User: A lysine closes the target chain shown here, right at the antibody's binding site. The target is a conserved domain protein from Enterobacterales, possibly just one domain of it, and the binder is an Fv.

Target: MKLIYCKFFKKKMPQLESQPFPGKLGKRIFYEISKEAWNFWIVQQTILINEKNIDVSSKENREFLMKKMEDFFFLK

Starting Fv: VH: EVQLVQSGAEVKKPGASVKVSCKASGYTFTDYDIHWVRQAPGQGLEWIGGIDPVSGRTVYRRKFQGRVTMTADTSTSTVYMELSSLRSEDTAVYYCARTTEEIPLDVWGQGTLVTVSS VL: DVQVTQSPSSLSASVGDRVTITCRSSQSLKRDDEYATYSWYLHKPGKAPQLLIYEASNRASGVPDRFSGSGSGTDFTLTISSLQPEDFATYYCMQSLGPLYTFGQGTKVEIK

The predicted pose of the binder on its target:
């Protein structure tokens, strides 16, 4: 188990097992966001999708969710 | 002296929007987040969301997602909260408050009464 | 959704009384209670809320020693060791989970 400093929870916590998706944001999340914070976001995203009836087949909606994820993890 | 000064009371009709301002002074505006909290008559405090004035990043409570927009103007050290599609249950006193890195909501604005009535 | 429940919802007390307010989070089903932090606020009608306690037990600047906070996990308390006339107000606990804040429903402390 590898520990990293989680920017979301502001403490040392277990790292994700692999980069969650390709690209700069996926890499930043792998190194800066703990497994627990990732799982917490996945729960929050699911709730948001269901409550707002977000159609995830839409590119615009997927971009919106990606932006909200980034804001969620990296608010100062 | 650290201060957050909010705009004055508003009266709105259902379906309208309201935009409340929060002007910061006495500290380095760009070092801290601003959050918004409201209290409806006879109710407790309810968190709405927050903004990082440097990045413009926002996090909103899910019930407000799609109706609230927060913005910041670093040149005037001012944060704005706009709430759209107003309903009578949005009648409340709206507060802005500063969050330090370790200390949440340590300094509060004086509050802005928003009344939504037909 | 996180729910934060305060107990009691209201109480009546006299000046000089010791008052204890508890705050409990429904998120005990979360895997690690160490991720949340807790703060306490005082609110009087017509005034802005005032921070009393942050990170469960640290008094904010200018807050009198009669206010103390304690607790761990999902159970937290605010204690006022000797209630003063200016302490009649509504008290709120707040959970911080990253940038997400959740207030308790409040505890109104009234004069007996």
């Amino acid at each position: 188990m590898k520990l990293i400093y989680c920017k979301f929870f502001k403490k040392k916590m277990p790292q994700l097992e692999s980069q969650p998706f390709p690209g700069k944001l996926g890499k930043r999340i792998f190194y800066e966001i703990s497994k627990e914070a990732w799982n917490f976001w996945i729960v929050q995203q699911t709730i948001l999708i269901n409550e707002k009836n977000i159609d995830v087949s839409s590119k615009e909606n997927r971009e919106f969710l990606m932006k909200k994820m980034e804001d969620f993890f990296f608010l100062k | 002296e650290v201060q957050l000064v909010q705009s004055g009371a508003e009266v709105k009709k259902p379906g309208a929007s309201v935009k409340v301002s929060c002007k910061a002074s006495g500290y380095t505006f760009t070092d801290y987040d601003i959050h918004w909290v409201r209290q409806a008559p006879g109710q407790g405090l309810e968190w709405i969301g927050g903004i990082d004035p440097v990045s413009g990043r926002t996090v909103y409570r899910r019930k407000f997602q799609g109706r609230v927009t927060m913005t910041a103007d670093t040149s005037t050290s001012t944060v704005y909260m706009e709430l759209s599609s107003l309903r009578s249950e949005d009648t409340a006193v709206y507060y802005c408050a500063r969050t330090t890195e370790e200390i949440p909501l340590d300094v509060w604005g004086q509050g802005t009464l928003v009344t939504v009535s037909s | 959704d996180v729910q934060v429940t305060q107990s009691p919802s209201s109480l009546s007390a006299s000046v000089g009384d010791r008052v204890t307010i508890t705050c409990r989070s429904s998120q005990s089903l979360k895997r690690d209670d160490e991720y949340a932090t807790y703060s306490w606020y005082l609110h009087k009608p017509g005034k802005a809320p005032q921070l009393l306690i942050y990170e469960a037990s640290n008094r904010a600047s200018g807050v009198p020693d009669r206010f103390s906070g304690s607790g761990s996990g999902t159970d937290f308390t605010l204690t006022i060791s000797s209630l003063q006339p200016e302490d009649f107000a509504t008290y709120y606990c707040m959970q911080s989970l990253g940038p997400l804040y959740t207030f308790g429903q409040g505890t109104k402390v009234e004069i007996k």

How should I read the mutants?

Reply: All structures and binding effects here are computed, not measured. Each mutant is compared with the parent, the best design so far. H: and L: mark the antibody's heavy and light chains, and unprefixed residues belong to the target, including that lysine, Lys76. Numbering runs sequentially along each chain.

User: What does L:p.Tyr35Val do?

Reply: This CDR-L1 tyrosine lies against Phe9, Lys11, Met13 and Glu36. Valine is predicted to destabilize the complex greatly. No reliable pose emerges, probably because a short, branched side chain cannot cover the same surface.

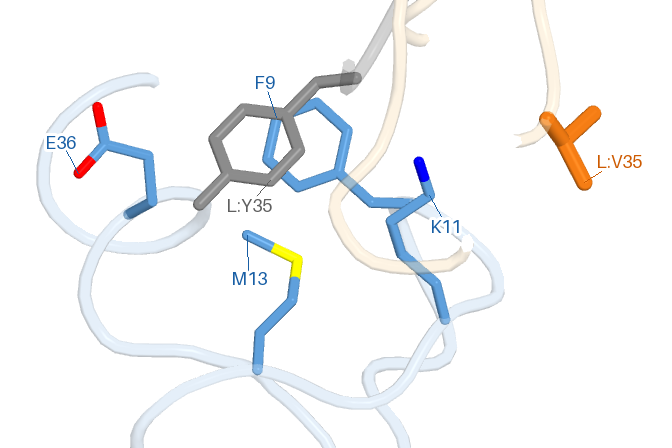
L:p.Tyr35Val on the parent's pose, with the old side chain gray, the new one orange, and target Phe9, Lys11, Met13 and Glu36 blue. Each close-up shows one of several predicted models, with close polar atoms joined by dashes; only those that persist from model to model count as bonds in the text.

User: And next door, L:p.Glu34Leu?

Reply: The glutamate's backbone hydrogen-bonds to Lys11. Strong destabilization is predicted, leaving the binding mode uncertain. Leucine has the same backbone, so that contact does not explain the loss.

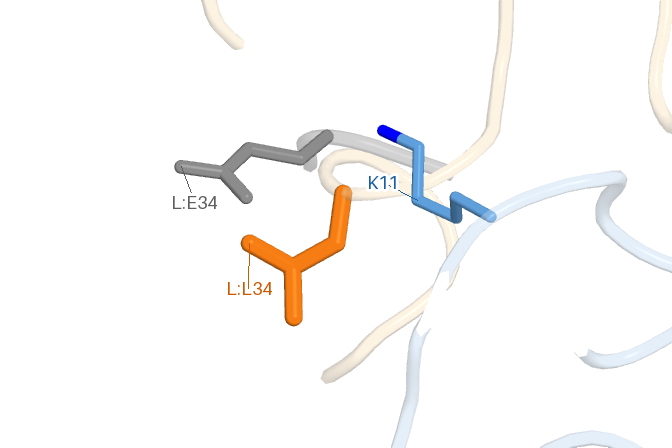
L:p.Glu34Leu on the parent's pose, with Lys11.

User: What about H:p.Thr58Gln?

Reply: This CDR-H2 threonine hydrogen-bonds to Lys68 through its backbone. Predicted stability hardly changes, so the parent stays. Glutamine only grazes Asp71 and Leu75, apparently adding little.

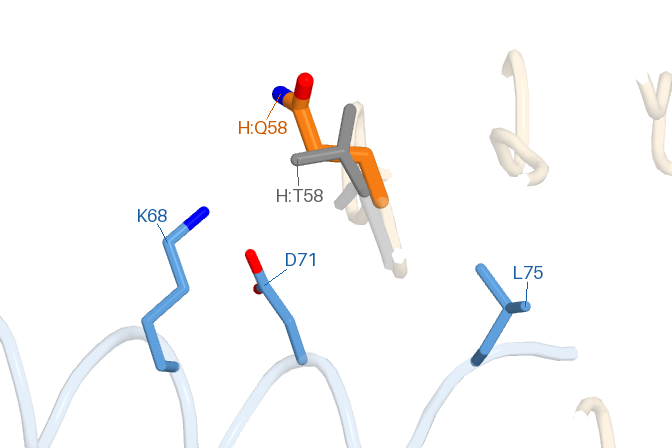
H:p.Thr58Gln with Lys68, Asp71 and Leu75.

User: How does H:p.Asp33Gln fare?

Reply: The aspartate, in CDR-H1, rests against Lys76. Glutamine is predicted to destabilize the complex severely. There is no dependable pose to inspect, but the longer side chain may not fit.

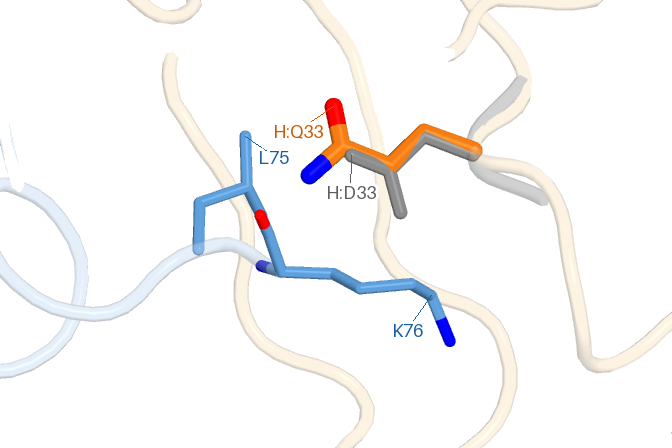
H:p.Asp33Gln on the parent's pose, with Leu75 and Lys76.

User: And H:p.Asp52Ala + H:p.Glu101Asp?

Reply: H:Asp52 in CDR-H2 forms a salt bridge with Lys76, while H:Glu101 in CDR-H3 brushes Lys10. Together, the substitutions bring a large predicted destabilization and no convincing pose. Losing the bridge is a plausible cause, though neither change is isolated.

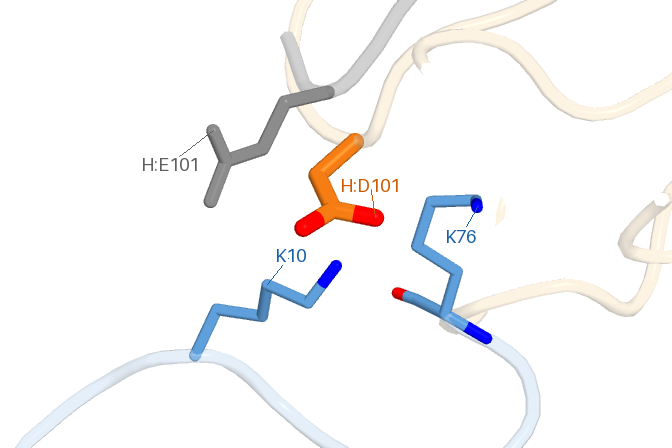
H:p.Glu101Asp on the parent's pose, with Lys10 and Lys76.

User: What happens with H:p.Tyr32Asp?

Reply: This CDR-H1 tyrosine scarcely reaches Lys76. The modelled complex is about as stable as before, and the parent is retained. Aspartate is similarly peripheral, likely too distant for a useful charge pair.

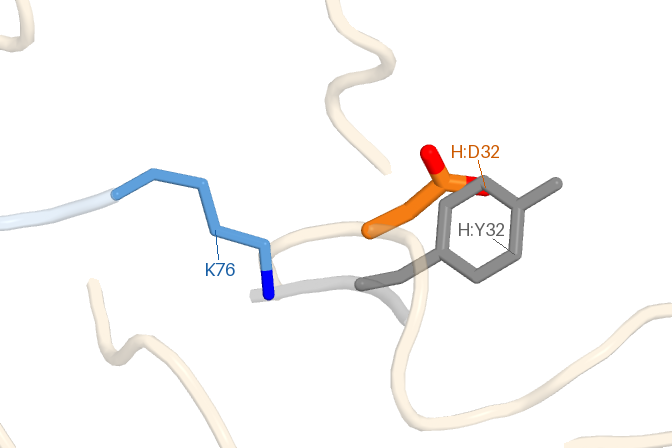
H:p.Tyr32Asp with Lys76.

User: And H:p.Arg57Ser?

Reply: The CDR-H2 arginine forms salt bridges with Glu70 and Asp71 and leans on Phe74, despite the like charge of Arg28 nearby. Serine is predicted to destabilize the complex sharply. The pose becomes unreliable, presumably because serine lacks both reach and charge.

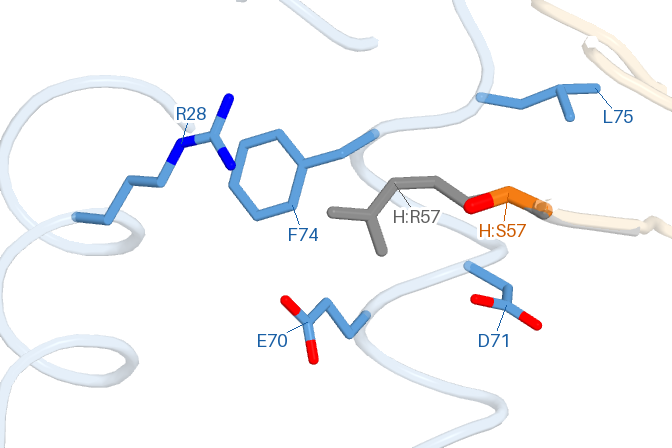
H:p.Arg57Ser on the parent's pose, with Arg28, Glu70, Asp71 and Phe74.

User: What about H:p.Arg57Lys + L:p.Leu97His?

Reply: Besides that bridging arginine, this replaces a CDR-L3 leucine touching Phe9 and Phe40. The prediction is heavy destabilization, with no trustworthy pose. Lysine may miss arginine's hydrogen-bonding geometry, or polar histidine may suit the aromatic patch poorly; the effects cannot be separated.

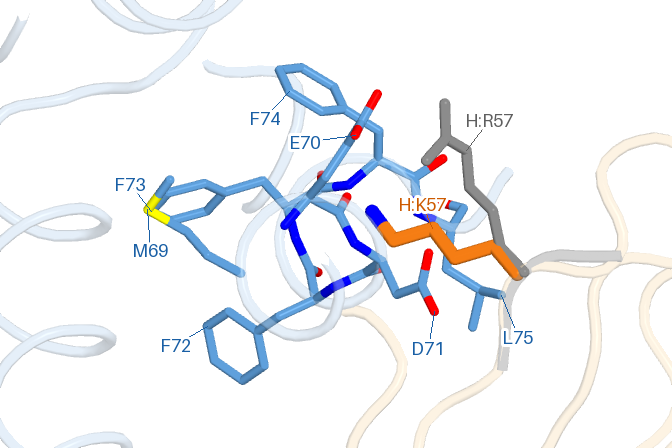
H:p.Arg57Lys on the parent's pose, with target residues Met69 through Leu75.

User: How does H:p.Asp33Asn fare?

Reply: This again replaces the aspartate resting against Lys76. Asparagine is predicted to stabilize the complex greatly, and the mutant becomes the parent. The amide hydrogen-bonds to Lys76, including its backbone, while contact with Leu75 shifts from H:Val59 to H:Asp52. Asparagine probably suits because it can donate hydrogen bonds, unlike aspartate, without glutamine's extra length.

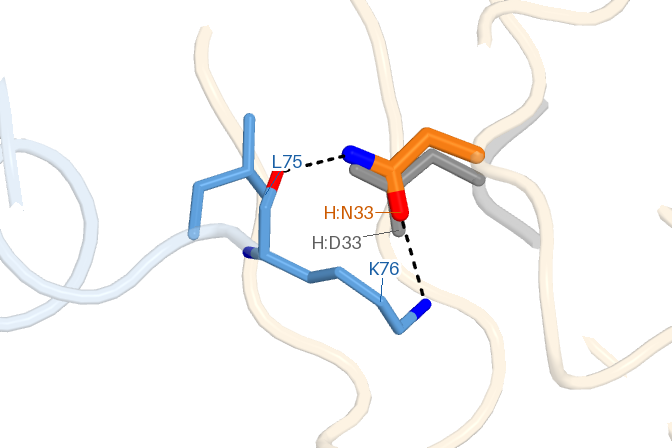
H:p.Asp33Asn with Leu75 and Lys76.

User: And H:p.Arg57Asn?

Reply: In this parent, the arginine bridges Glu70 and Asp71 and touches Phe74 and Leu75. A large destabilization is predicted. Asparagine contacts Asp71 and hydrogen-bonds to Lys67 and the Phe74 backbone, but these neutral interactions seem a poor exchange for salt bridges.

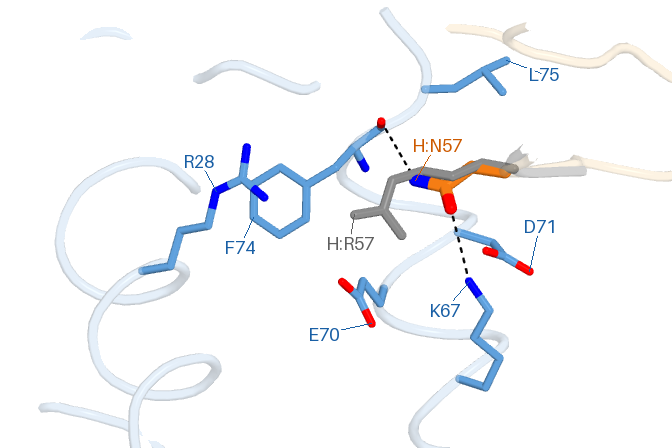
H:p.Arg57Asn with Lys67, Glu70, Asp71 and Phe74.

User: What does H:p.Asp31Glu do?

Reply: This CDR-H1 aspartate has only glancing contact with Lys76. The substitution is predicted to be neutral and is not kept. Glutamate remains on the fringe, which likely explains the indifference.

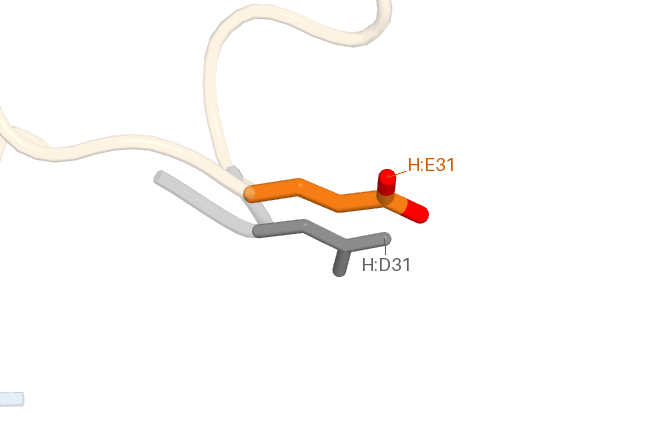
Close-up of H:p.Asp31Glu.

User: And H:p.Asn33Ser + L:p.Arg31Lys?

Reply: The asparagine hydrogen-bonds to Lys76, and the CDR-L1 arginine lies against Glu36. This pair is predicted to destabilize the complex. Lysine gains a salt bridge with Glu36, but serine only skims Leu75 and Lys76. The lost hydrogen bonds may outweigh the gain, although neither substitution appears alone.

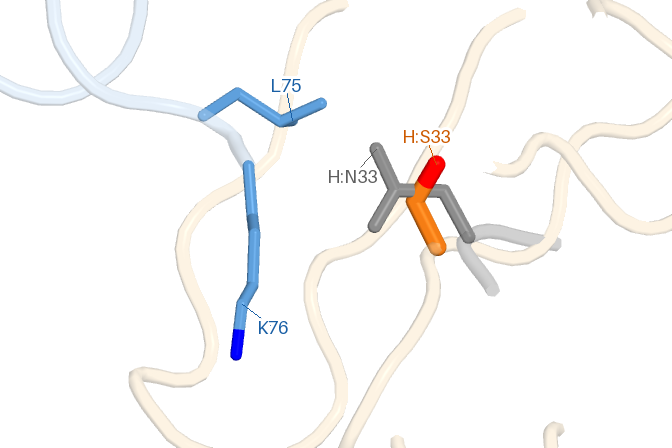
H:p.Asn33Ser with Leu75 and Lys76.

User: What about L:p.Asp32Leu?

Reply: This CDR-L1 aspartate has no consistent target partner. Leucine is predicted to stabilize the complex and is carried forward. It settles against Phe9 and Phe40, probably burying nonpolar surface that suits a carboxylate poorly.

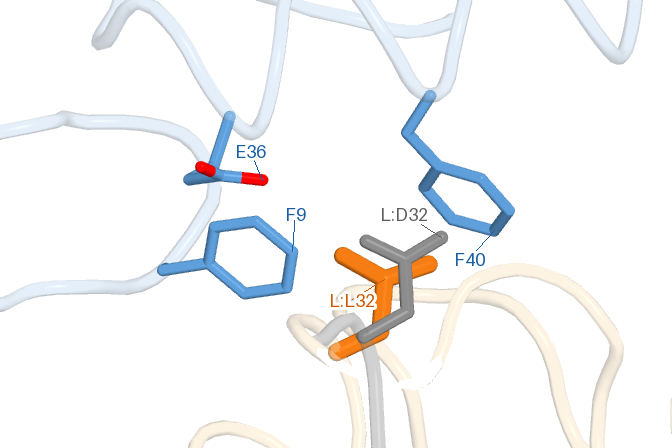
L:p.Asp32Leu with Phe9, Glu36 and Phe40.

User: What happens with H:p.Thr30Tyr?

Reply: The backbone of this CDR-H1 threonine hydrogen-bonds to Lys76. With tyrosine, the modelled complex is destabilized. That bond survives, while L:Leu29 loses contact with Phe40; the local contacts offer no clear explanation.

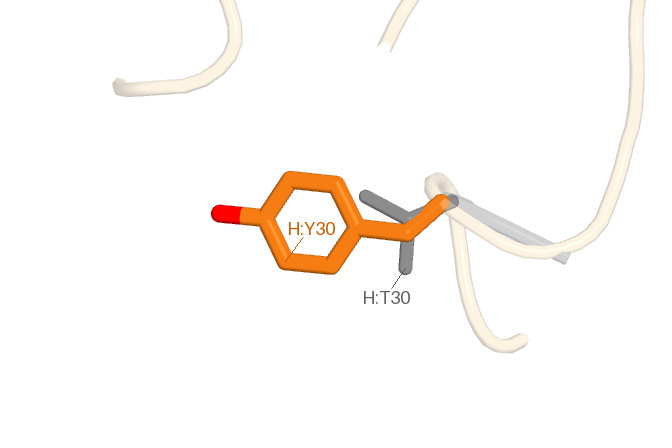
Close-up of H:p.Thr30Tyr.

User: And H:p.Tyr32Asp + H:p.Val54Glu?

Reply: Both the tyrosine and the CDR-H2 valine sit at the edge of contact with Lys76. The combination is predicted to stabilize the complex and becomes the parent. H:Glu54 forms a salt bridge with Lys76, whereas H:Asp32 stays marginal. Elsewhere, H:Thr58 loses its bond to Lys68 and H:Gln65 its contact with Leu48. Since H:p.Tyr32Asp alone is neutral in an earlier parent, the new bridge is the likelier cause.

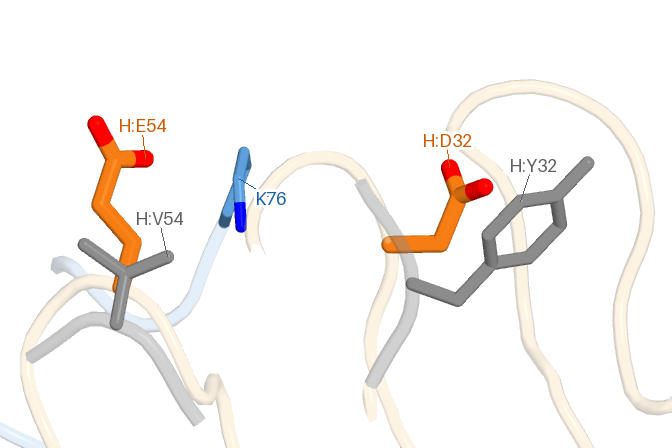
H:p.Tyr32Asp + H:p.Val54Glu with Lys76.

User: How does H:p.Asp52Arg fare?

Reply: The aspartate now touches Leu75 and engages Lys76 through both a salt bridge and a hydrogen bond to its backbone. Arginine is predicted to destabilize the complex drastically. No credible pose remains, plausibly because a bulky cation faces the lysine.

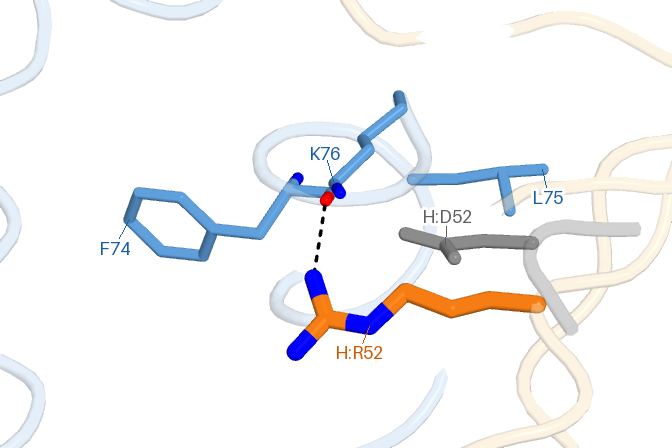
H:p.Asp52Arg on the parent's pose, with Phe74, Leu75 and Lys76.

User: And H:p.Asn33Asp?

Reply: Here the asparagine hydrogen-bonds to the Lys76 backbone. Restoring aspartate is predicted to destabilize the complex, so the parent stands. Contact with Lys76 persists without the bond, supporting the inference that this position needs a donor.

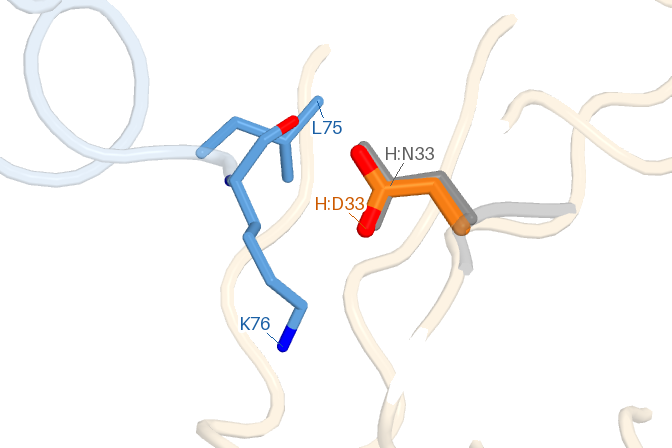
H:p.Asn33Asp with Leu75 and Lys76.

User: Which design comes out best overall?

Reply: The one carrying H:p.Tyr32Asp + H:p.Asp33Asn + H:p.Val54Glu + L:p.Asp32Leu. Its complex is predicted to be far more stable than the starting one, with a confidently modelled interface.

Final Fv: VH: EVQLVQSGAEVKKPGASVKVSCKASGYTFTDDNIHWVRQAPGQGLEWIGGIDPESGRTVYRRKFQGRVTMTADTSTSTVYMELSSLRSEDTAVYYCARTTEEIPLDVWGQGTLVTVSS VL: DVQVTQSPSSLSASVGDRVTITCRSSQSLKRLDEYATYSWYLHKPGKAPQLLIYEASNRASGVPDRFSGSGSGTDFTLTISSLQPEDFATYYCMQSLGPLYTFGQGTKVEIK

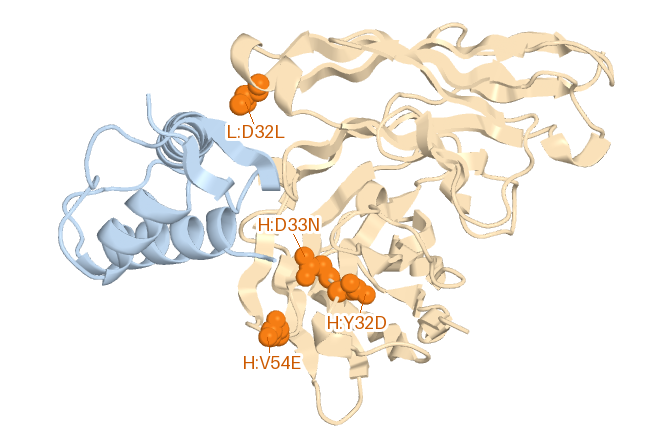
The whole final complex, with the target pale blue, the binder pale orange, and side chains differing from the start as orange spheres.

User: So what does this target want from a binder?

Reply: Around Lys76, the predictions favor a short amide, H:Asn33, together with acidic partners, H:Asp52 and H:Glu54. Opposite Glu70 and Asp71, they favor the reach and positive charge of H:Arg57. Around Phe9 and Phe40, they favor nonpolar cover from L:Leu32 and the ring of L:Tyr35, with L:Leu97 and L:Leu100 also contacting the patch.

They argue against shrinking L:Tyr35, making H:Arg57 short and neutral, replacing H:Asn33 with an acid or a longer amide, and reversing the charge of H:Asp52. L:Glu34 and H:Thr30 are also best left alone, though the reasons are unclear. Peripheral heavy-chain positions 31, 32 and 58 tolerate the substitutions examined, with no predicted gain from any on its own.